Designing a minibinder against a (p)ppGpp synthetase/hydrolase

The target is bifunctional (p)ppGpp synthetase/guanosine-3',5'-bis(diphosphate) 3'-pyrophosphohydrolase.

Target sequence: MYEALFKRIKSTDFPLKCRGMYYFSKGRHAHQERKGSGFPYFVHPRGVAYIVMEHGGSVDQINAALAHDLLEDTETSYLEIMAVGNSEHCADLCTELRNNEILKEEMGKEAYITEKLLKMSEEALLIKLADMVYNSYDQPGEKALNRMYKNVCTLLLKRKLNDKCKELANLVILA

Starting binder: MSERERLREQLKELEELLKKFAKKIKELEKQGDIEERAEYIRKFRRLAHFYKVFEEMEEEDEEKEEEKQ

Every structure and outcome here is a computed prediction, and none comes from a binding measurement.

Step 1. Q: What does R37Y, in the binder's second helix, do to the starting design, our first reference? A: The modelled interaction gets much weaker, and the variant cannot be placed reliably on the target. Arg37 has no lasting contact with the target, so the contacts do not explain why an aromatic ring in place of its charge costs so much.

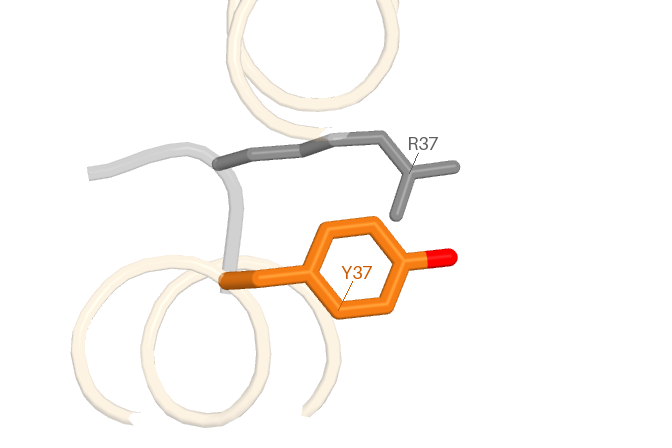
R37Y is shown with no target residue near enough to draw; close-ups colour the old side chain gray, the new one orange and target residues blue. In every panel, a dashed line is a polar contact in that particular model; some don't hold up in repeat predictions, and the text doesn't count them.

Step 2. Q: How does R42A, further along that helix, fare? A: It weakens the modelled interaction. In the reference, Arg42 hydrogen-bonds to the backbone of the target's last residue, Ala175. Alanine's methyl group cannot form such a bond, which may be why the variant's position is uncertain.

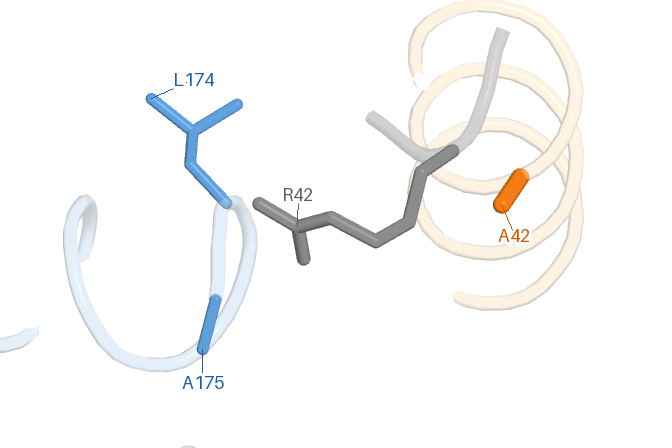
R42A is shown beside target Leu174 and Ala175.

Step 3. Q: What follows from R42H/H49R, both in the second helix? A: The modelled interaction gets stronger, and this becomes the reference. His42 preserves the hydrogen bond to the backbone of target Ala175. Like the histidine it replaces, Arg49 lies against target Leu145 and Tyr149 and hydrogen-bonds to Asn146, but its longer, positively charged side chain also forms a salt bridge with target Glu142. Binder Leu47 loosens its contact with target Leu174. The salt bridge is a plausible source of the gain, though neither substitution is tested alone.

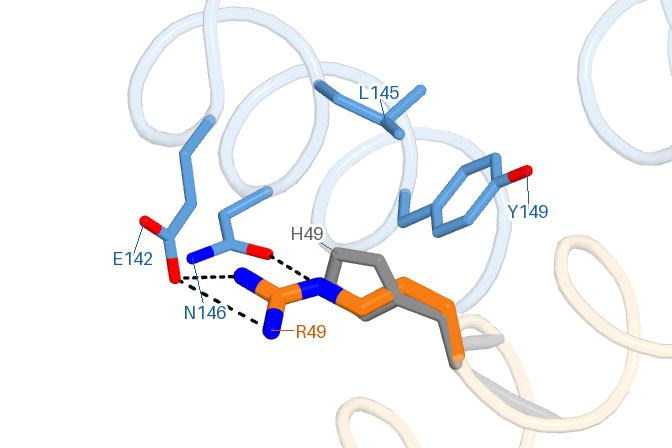
H49R is shown with target Glu142, Leu145, Asn146 and Tyr149.

Step 4. Q: What happens with the neighbouring pair R46V/L47V? A: The modelled interaction becomes far weaker, with no dependable placement. In the reference, Arg46 hydrogen-bonds to target Ser136, including its backbone, and rests against Leu145, while binder Leu47 only grazes target Ile173 and Leu174. Valine lacks arginine's reach and polar tip, and its branching suits helices less well. Either substitution could contribute.

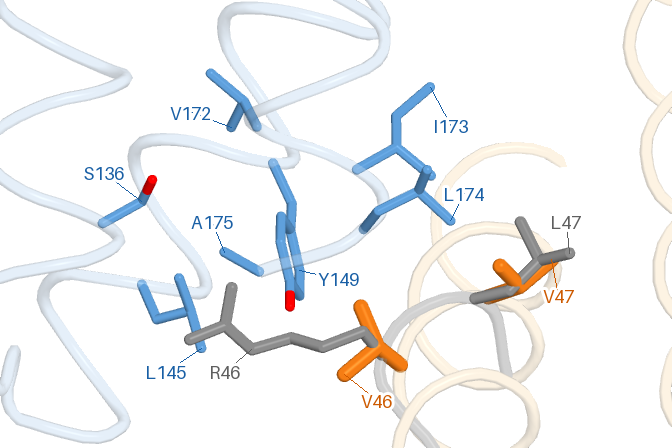
R46V/L47V is shown with target Ser136, Leu145, Tyr149 and Val172 through Ala175.

Step 5. Q: How does R46H do on its own? A: Here too the modelled interaction is much weaker, and the binder has no well-defined position. Histidine can form hydrogen bonds, but is probably too short to bond with target Ser136 as Arg46 does. The exchange accommodated at binder position 42 does not transfer to this site.

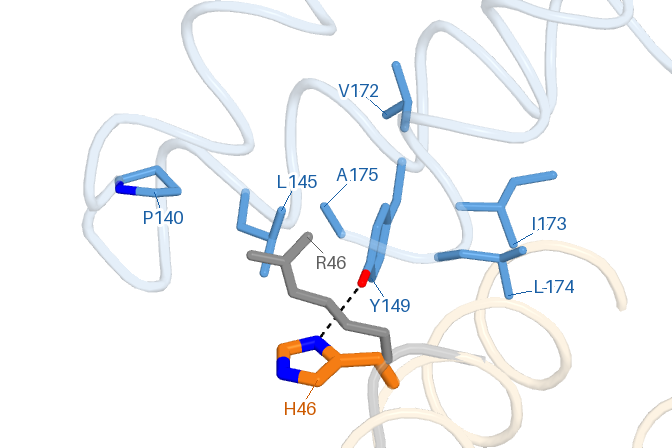
R46H is shown with target Pro140, Leu145, Tyr149 and Val172 through Ala175.

Step 6. Q: What is the effect of F54M, late in the second helix? A: It strengthens the modelled interaction and is carried forward. Phe54 touches target Cys153 and Leu157, whereas Met54 touches only Cys153, and binder Leu47 regains its contact with target Leu174. A flexible nonpolar chain may let the helix settle more comfortably than a rigid ring does.

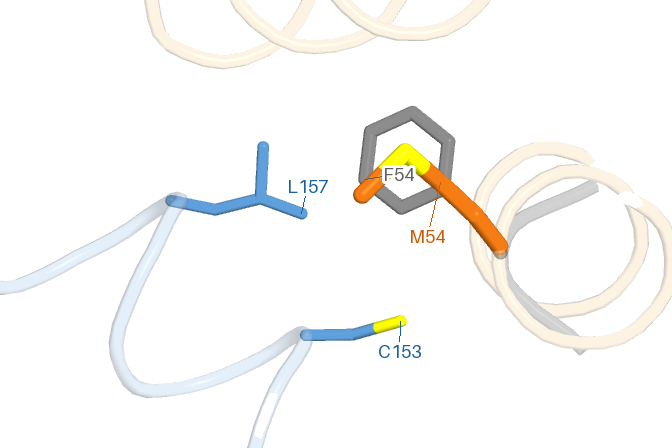
F54M is shown beside target Cys153 and Leu157.

Step 7. Q: Where does R46S leave the design? A: With a much weaker modelled interaction. The reference's Arg46 hydrogen-bonds to target Ser136 and the Ala175 backbone, and leans on Leu145. Ser46 keeps the Ala175 bond and touches target Leu174, but loses Ser136 and Leu145, while binder Leu47 slips off Leu174. A small polar group apparently cannot span this site.

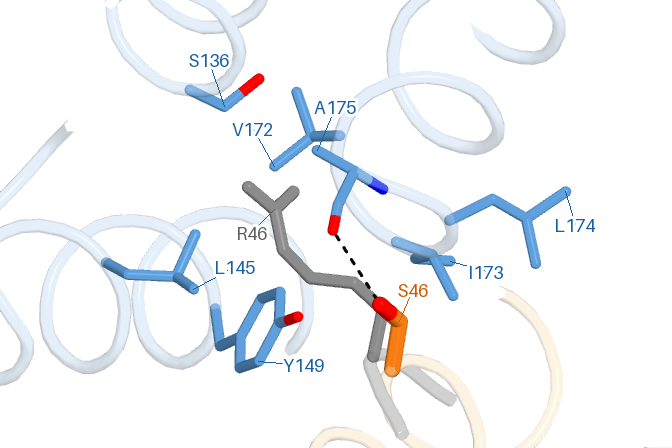
R46S is shown with target Ser136, Leu145, Tyr149 and Val172 through Ala175.

Step 8. Q: What comes of E3L/F50A, a substitution in each helix? A: The modelled interaction weakens sharply, and no trustworthy arrangement emerges. In the reference, Glu3 forms a salt bridge with target Lys158, and Phe50 sits in a largely nonpolar patch made by target Tyr149, Val152, Cys153, Leu156 and Ile173. Leucine removes the charge and alanine the ring. Emptying that patch seems the greater loss, but the two are not separated.

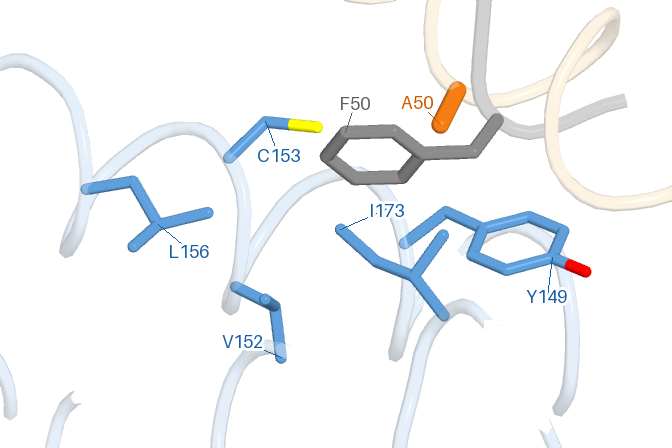
F50A is shown with target Tyr149, Val152, Cys153, Leu156 and Ile173.

Step 9. Q: How does the second helix take L47P? A: The modelled interaction is far weaker, and the binder's placement becomes unreliable. Leu47 normally rests against target Leu174. Proline lacks the backbone NH needed for helical hydrogen bonding, so it probably also distorts the stretch carrying binder Arg46, Arg49 and Phe50.

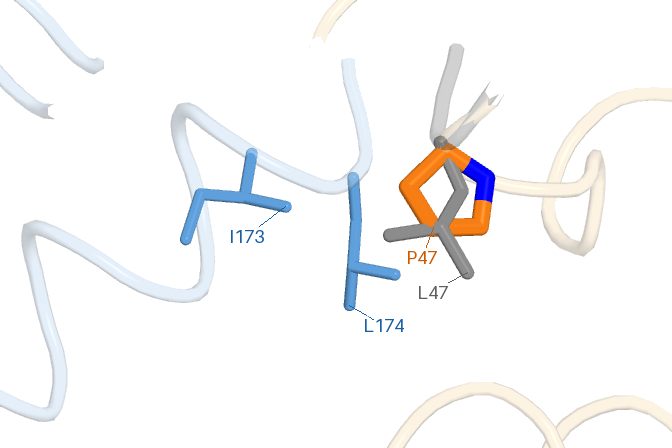
L47P is shown beside target Ile173 and Leu174.

Step 10. Q: What does L7A, in the first helix, bring? A: A stronger modelled interaction, making this the new reference. Ala7 still touches target Leu157, as leucine does. Binder Arg46 and Arg49 gain hydrogen bonds to the backbone of target Val172 and Glu142 respectively, while binder Glu3 loses its salt bridge with target Lys158. The smaller side chain may allow a shift that seats the second helix better.

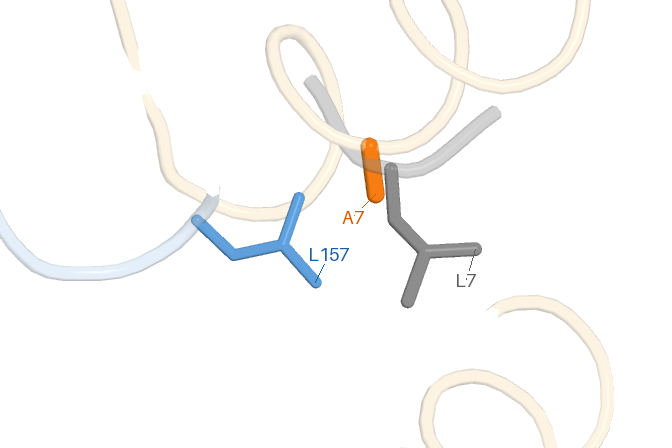
L7A is shown beside target Leu157.

Step 11. Q: How does R6Y/F50I compare with the reference? A: Its modelled interaction is much weaker, and where it would sit is unclear. In the reference's first helix, Arg6 lies against target Leu157 and hydrogen-bonds to its backbone, which a stiff tyrosine may be unable to do. Isoleucine keeps binder position 50 nonpolar but lacks phenylalanine's broad, flat face. The loss cannot be assigned to either alone.

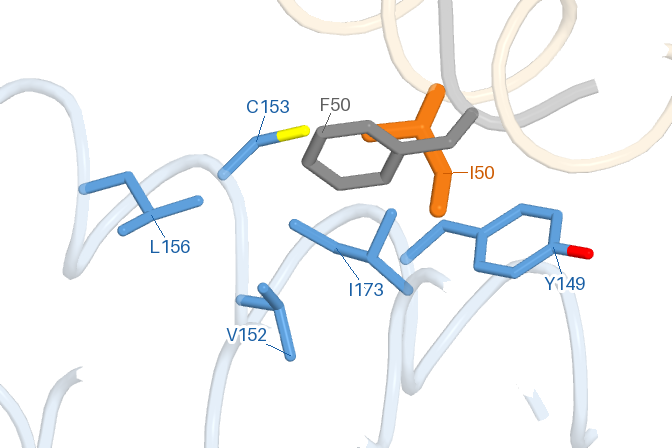
F50I is shown with target Tyr149, Val152, Cys153, Leu156 and Ile173.

Step 12. Q: What about M57I, toward the end of the second helix? A: The modelled interaction is essentially unchanged, so the reference keeps methionine. Met57 touches target Lys150 and Cys153, while the shorter Ile57 reaches only Cys153. Binder Arg46 also loses its contacts with target Val172 and Ala175. These losses appear tolerable, suggesting some freedom of nonpolar shape at position 57.

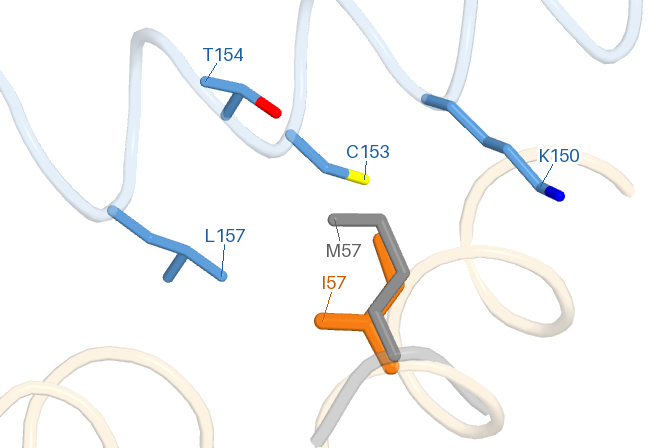
M57I is shown with target Lys150, Cys153, Thr154 and Leu157.

Step 13. Q: What results from K19E/E36L, in the first and second helices? A: The modelled interaction stays about level, and neither substitution is kept. Neither position engages the target before or after, which may explain why reversing one charge and removing another matters little. Binder Glu3 recovers its salt bridge with target Lys158, while binder Arg46 loses its bond to the target's Val172 backbone.

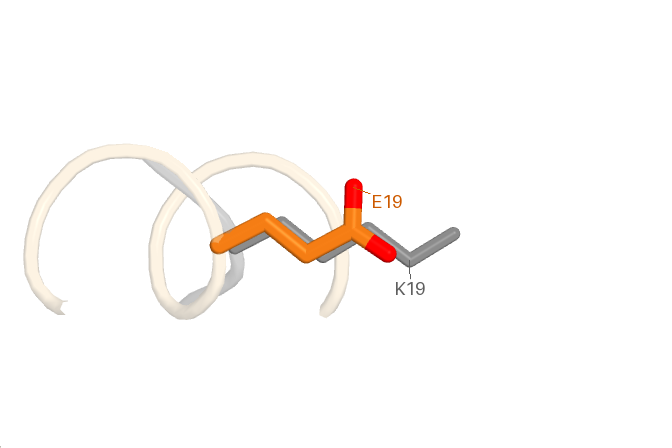
K19E is shown, with no target residue close enough to draw.

Step 14. Q: How does E3Y/R46T turn out? A: The modelled interaction gets far weaker. Tyr3 retains Glu3's contact with target Lys158 and adds Leu157. Thr46 touches only target Leu174, giving up arginine's hydrogen bonds to Ser136 and Val172 and its contacts with Leu145 and Ala175. Binder Gln10 and Met54 gain contacts with target Leu157 and Leu156 respectively, while binder Ala7 and Leu47 lose theirs. Steps 5 and 7 make the missing arginine the likelier cause.

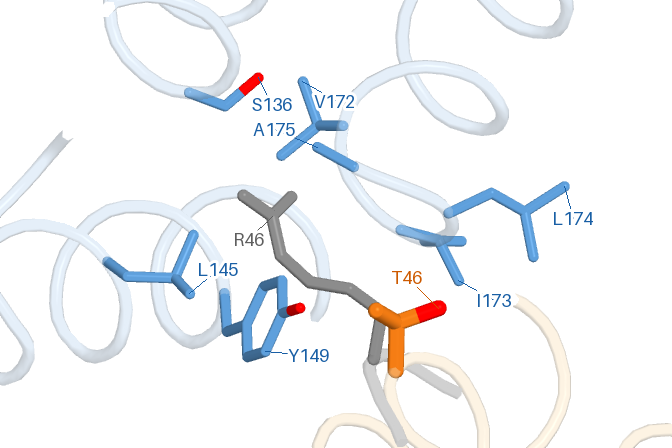
R46T is shown with target Ser136, Leu145, Tyr149 and Val172 through Ala175.

Step 15. Q: What happens when R46L/F50M changes positions a helical turn apart? A: The modelled interaction weakens greatly, leaving no credible placement. Leucine cannot supply Arg46's hydrogen bonds to target Ser136 and Val172, and methionine may cover the patch around target Tyr149 and Ile173 less fully than Phe50 does. Their separate effects are unknown.

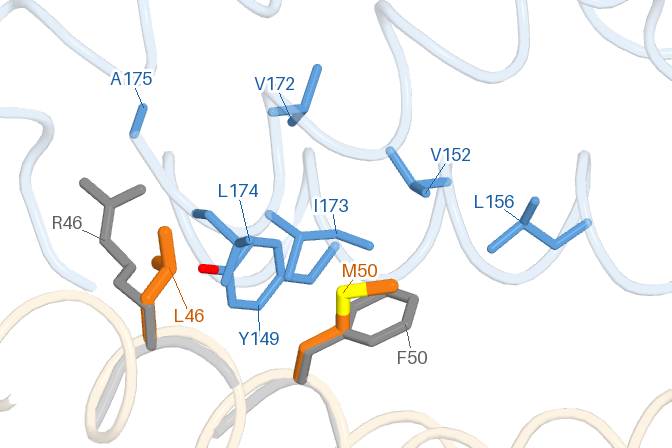
R46L/F50M is laid onto the earlier design's pose, with target Tyr149, Val152, Leu156 and Val172 through Ala175.

Step 16. Q: What does the first helix's R6K do? A: It leaves the modelled interaction much the same, and the reference stands. Lys6 keeps arginine's contact with target Leu157 but not the backbone hydrogen bond. Binder Arg46 gains a contact with target Leu174, and the backbone bonds acquired in step 10 disappear. Those bonds seem dispensable, so they probably do not explain that earlier gain by themselves.

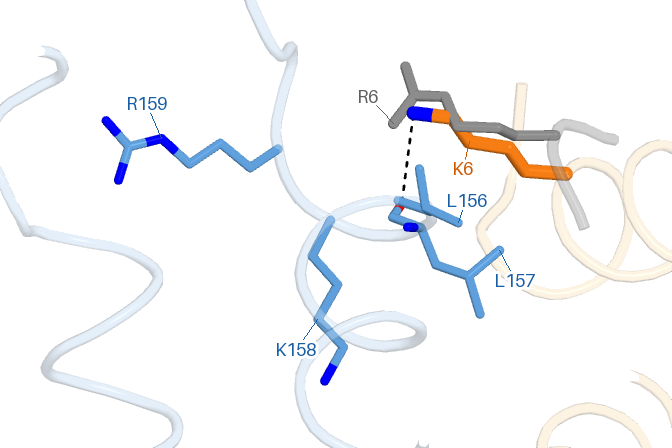
R6K is shown with target Leu156, Leu157, Lys158 and Arg159.

Step 17. Q: How does the aromatic pair F21Y/F50W fare? A: The modelled interaction is much weaker, and the binder's position is unresolved. In the first helix, Phe21 only brushes target Leu174, and tyrosine adds a hydroxyl there. Tryptophan may be too bulky for the space Phe50 fills between target Tyr149, Leu156 and Ile173, though Tyr21 could also disturb the binder's own packing.

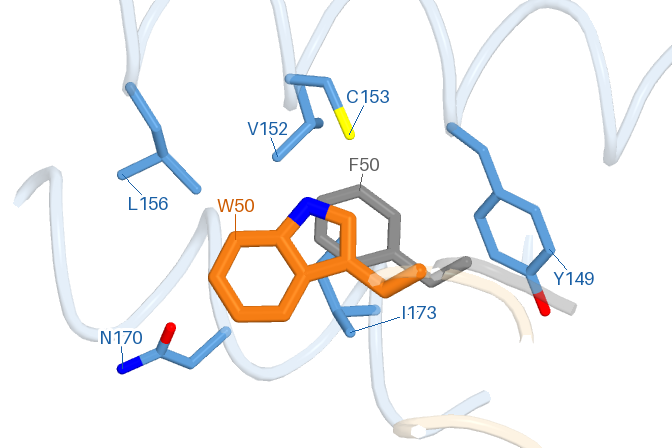
F50W is shown with target Tyr149, Val152, Cys153, Leu156, Asn170 and Ile173.

Step 18. Q: What is the result of Q10I/L17T, both in the first helix? A: The modelled interaction gets stronger, and both substitutions are kept. Polar Gln10 only skims target Leu156 and Leu157, whereas Ile10 settles against Leu156, a natural partner for a nonpolar side chain. Binder position 17 has no persistent target contact as either leucine or threonine. Ile10 offers the more direct explanation, but its effect is not isolated.

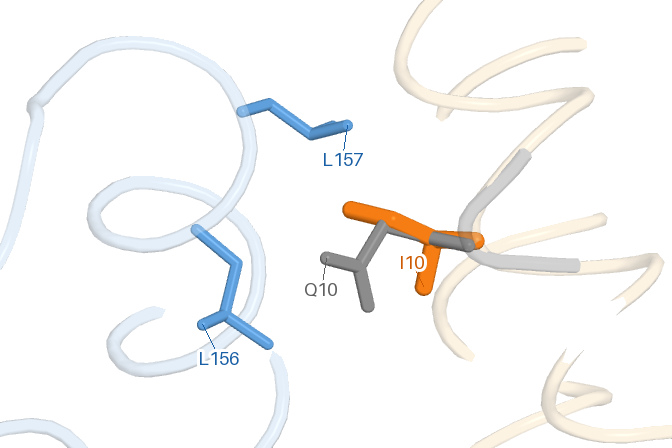
Q10I is shown beside target Leu156 and Leu157.

The best design overall carries L7A/Q10I/L17T/R42H/H49R/F54M. Its modelled interaction is far stronger than that of the starting binder, and its interface is predicted with confidence.

Final binder: MSERERAREILKELEETLKKFAKKIKELEKQGDIEERAEYIHKFRRLARFYKVMEEMEEEDEEKEEEKQ

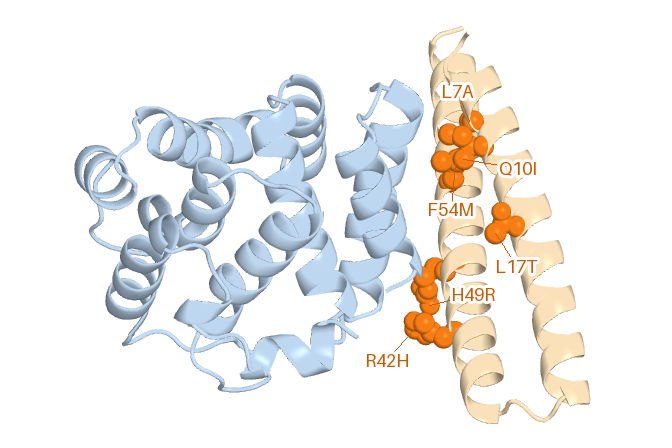
The whole final complex is shown with the target pale blue, the binder pale orange and side chains that differ from the start as orange spheres.

So what does this target want from a binder? The predictions favor a helix with nonpolar contacts at its centre and long polar side chains alongside. Binder Phe50 fills the patch of target Tyr149, Val152, Cys153, Leu156 and Ile173. Binder Arg46 reaches target Ser136, Leu145 and Ala175, binder Arg49 pairs with target Glu142 and bonds to Asn146, and binder position 42 suits a hydrogen-bond donor facing the target's Ala175 backbone.

Around these, the predictions favor moderately sized nonpolar residues: binder Leu47 against target Leu174, and binder Val53, Met54 and Met57 along the target helix from Tyr149 to Leu157. In the first helix, they favor a small residue at position 7, tolerate arginine or lysine at 6, and tentatively support isoleucine at 10, facing target Leu156.

They argue against shorter side chains at binder position 46, proline at 47, alanine at 42 and, for reasons unexplained, tyrosine at 37. Replacing Phe50 also looks risky: every variant that does so is predicted to bind much more weakly, although each carries a second substitution.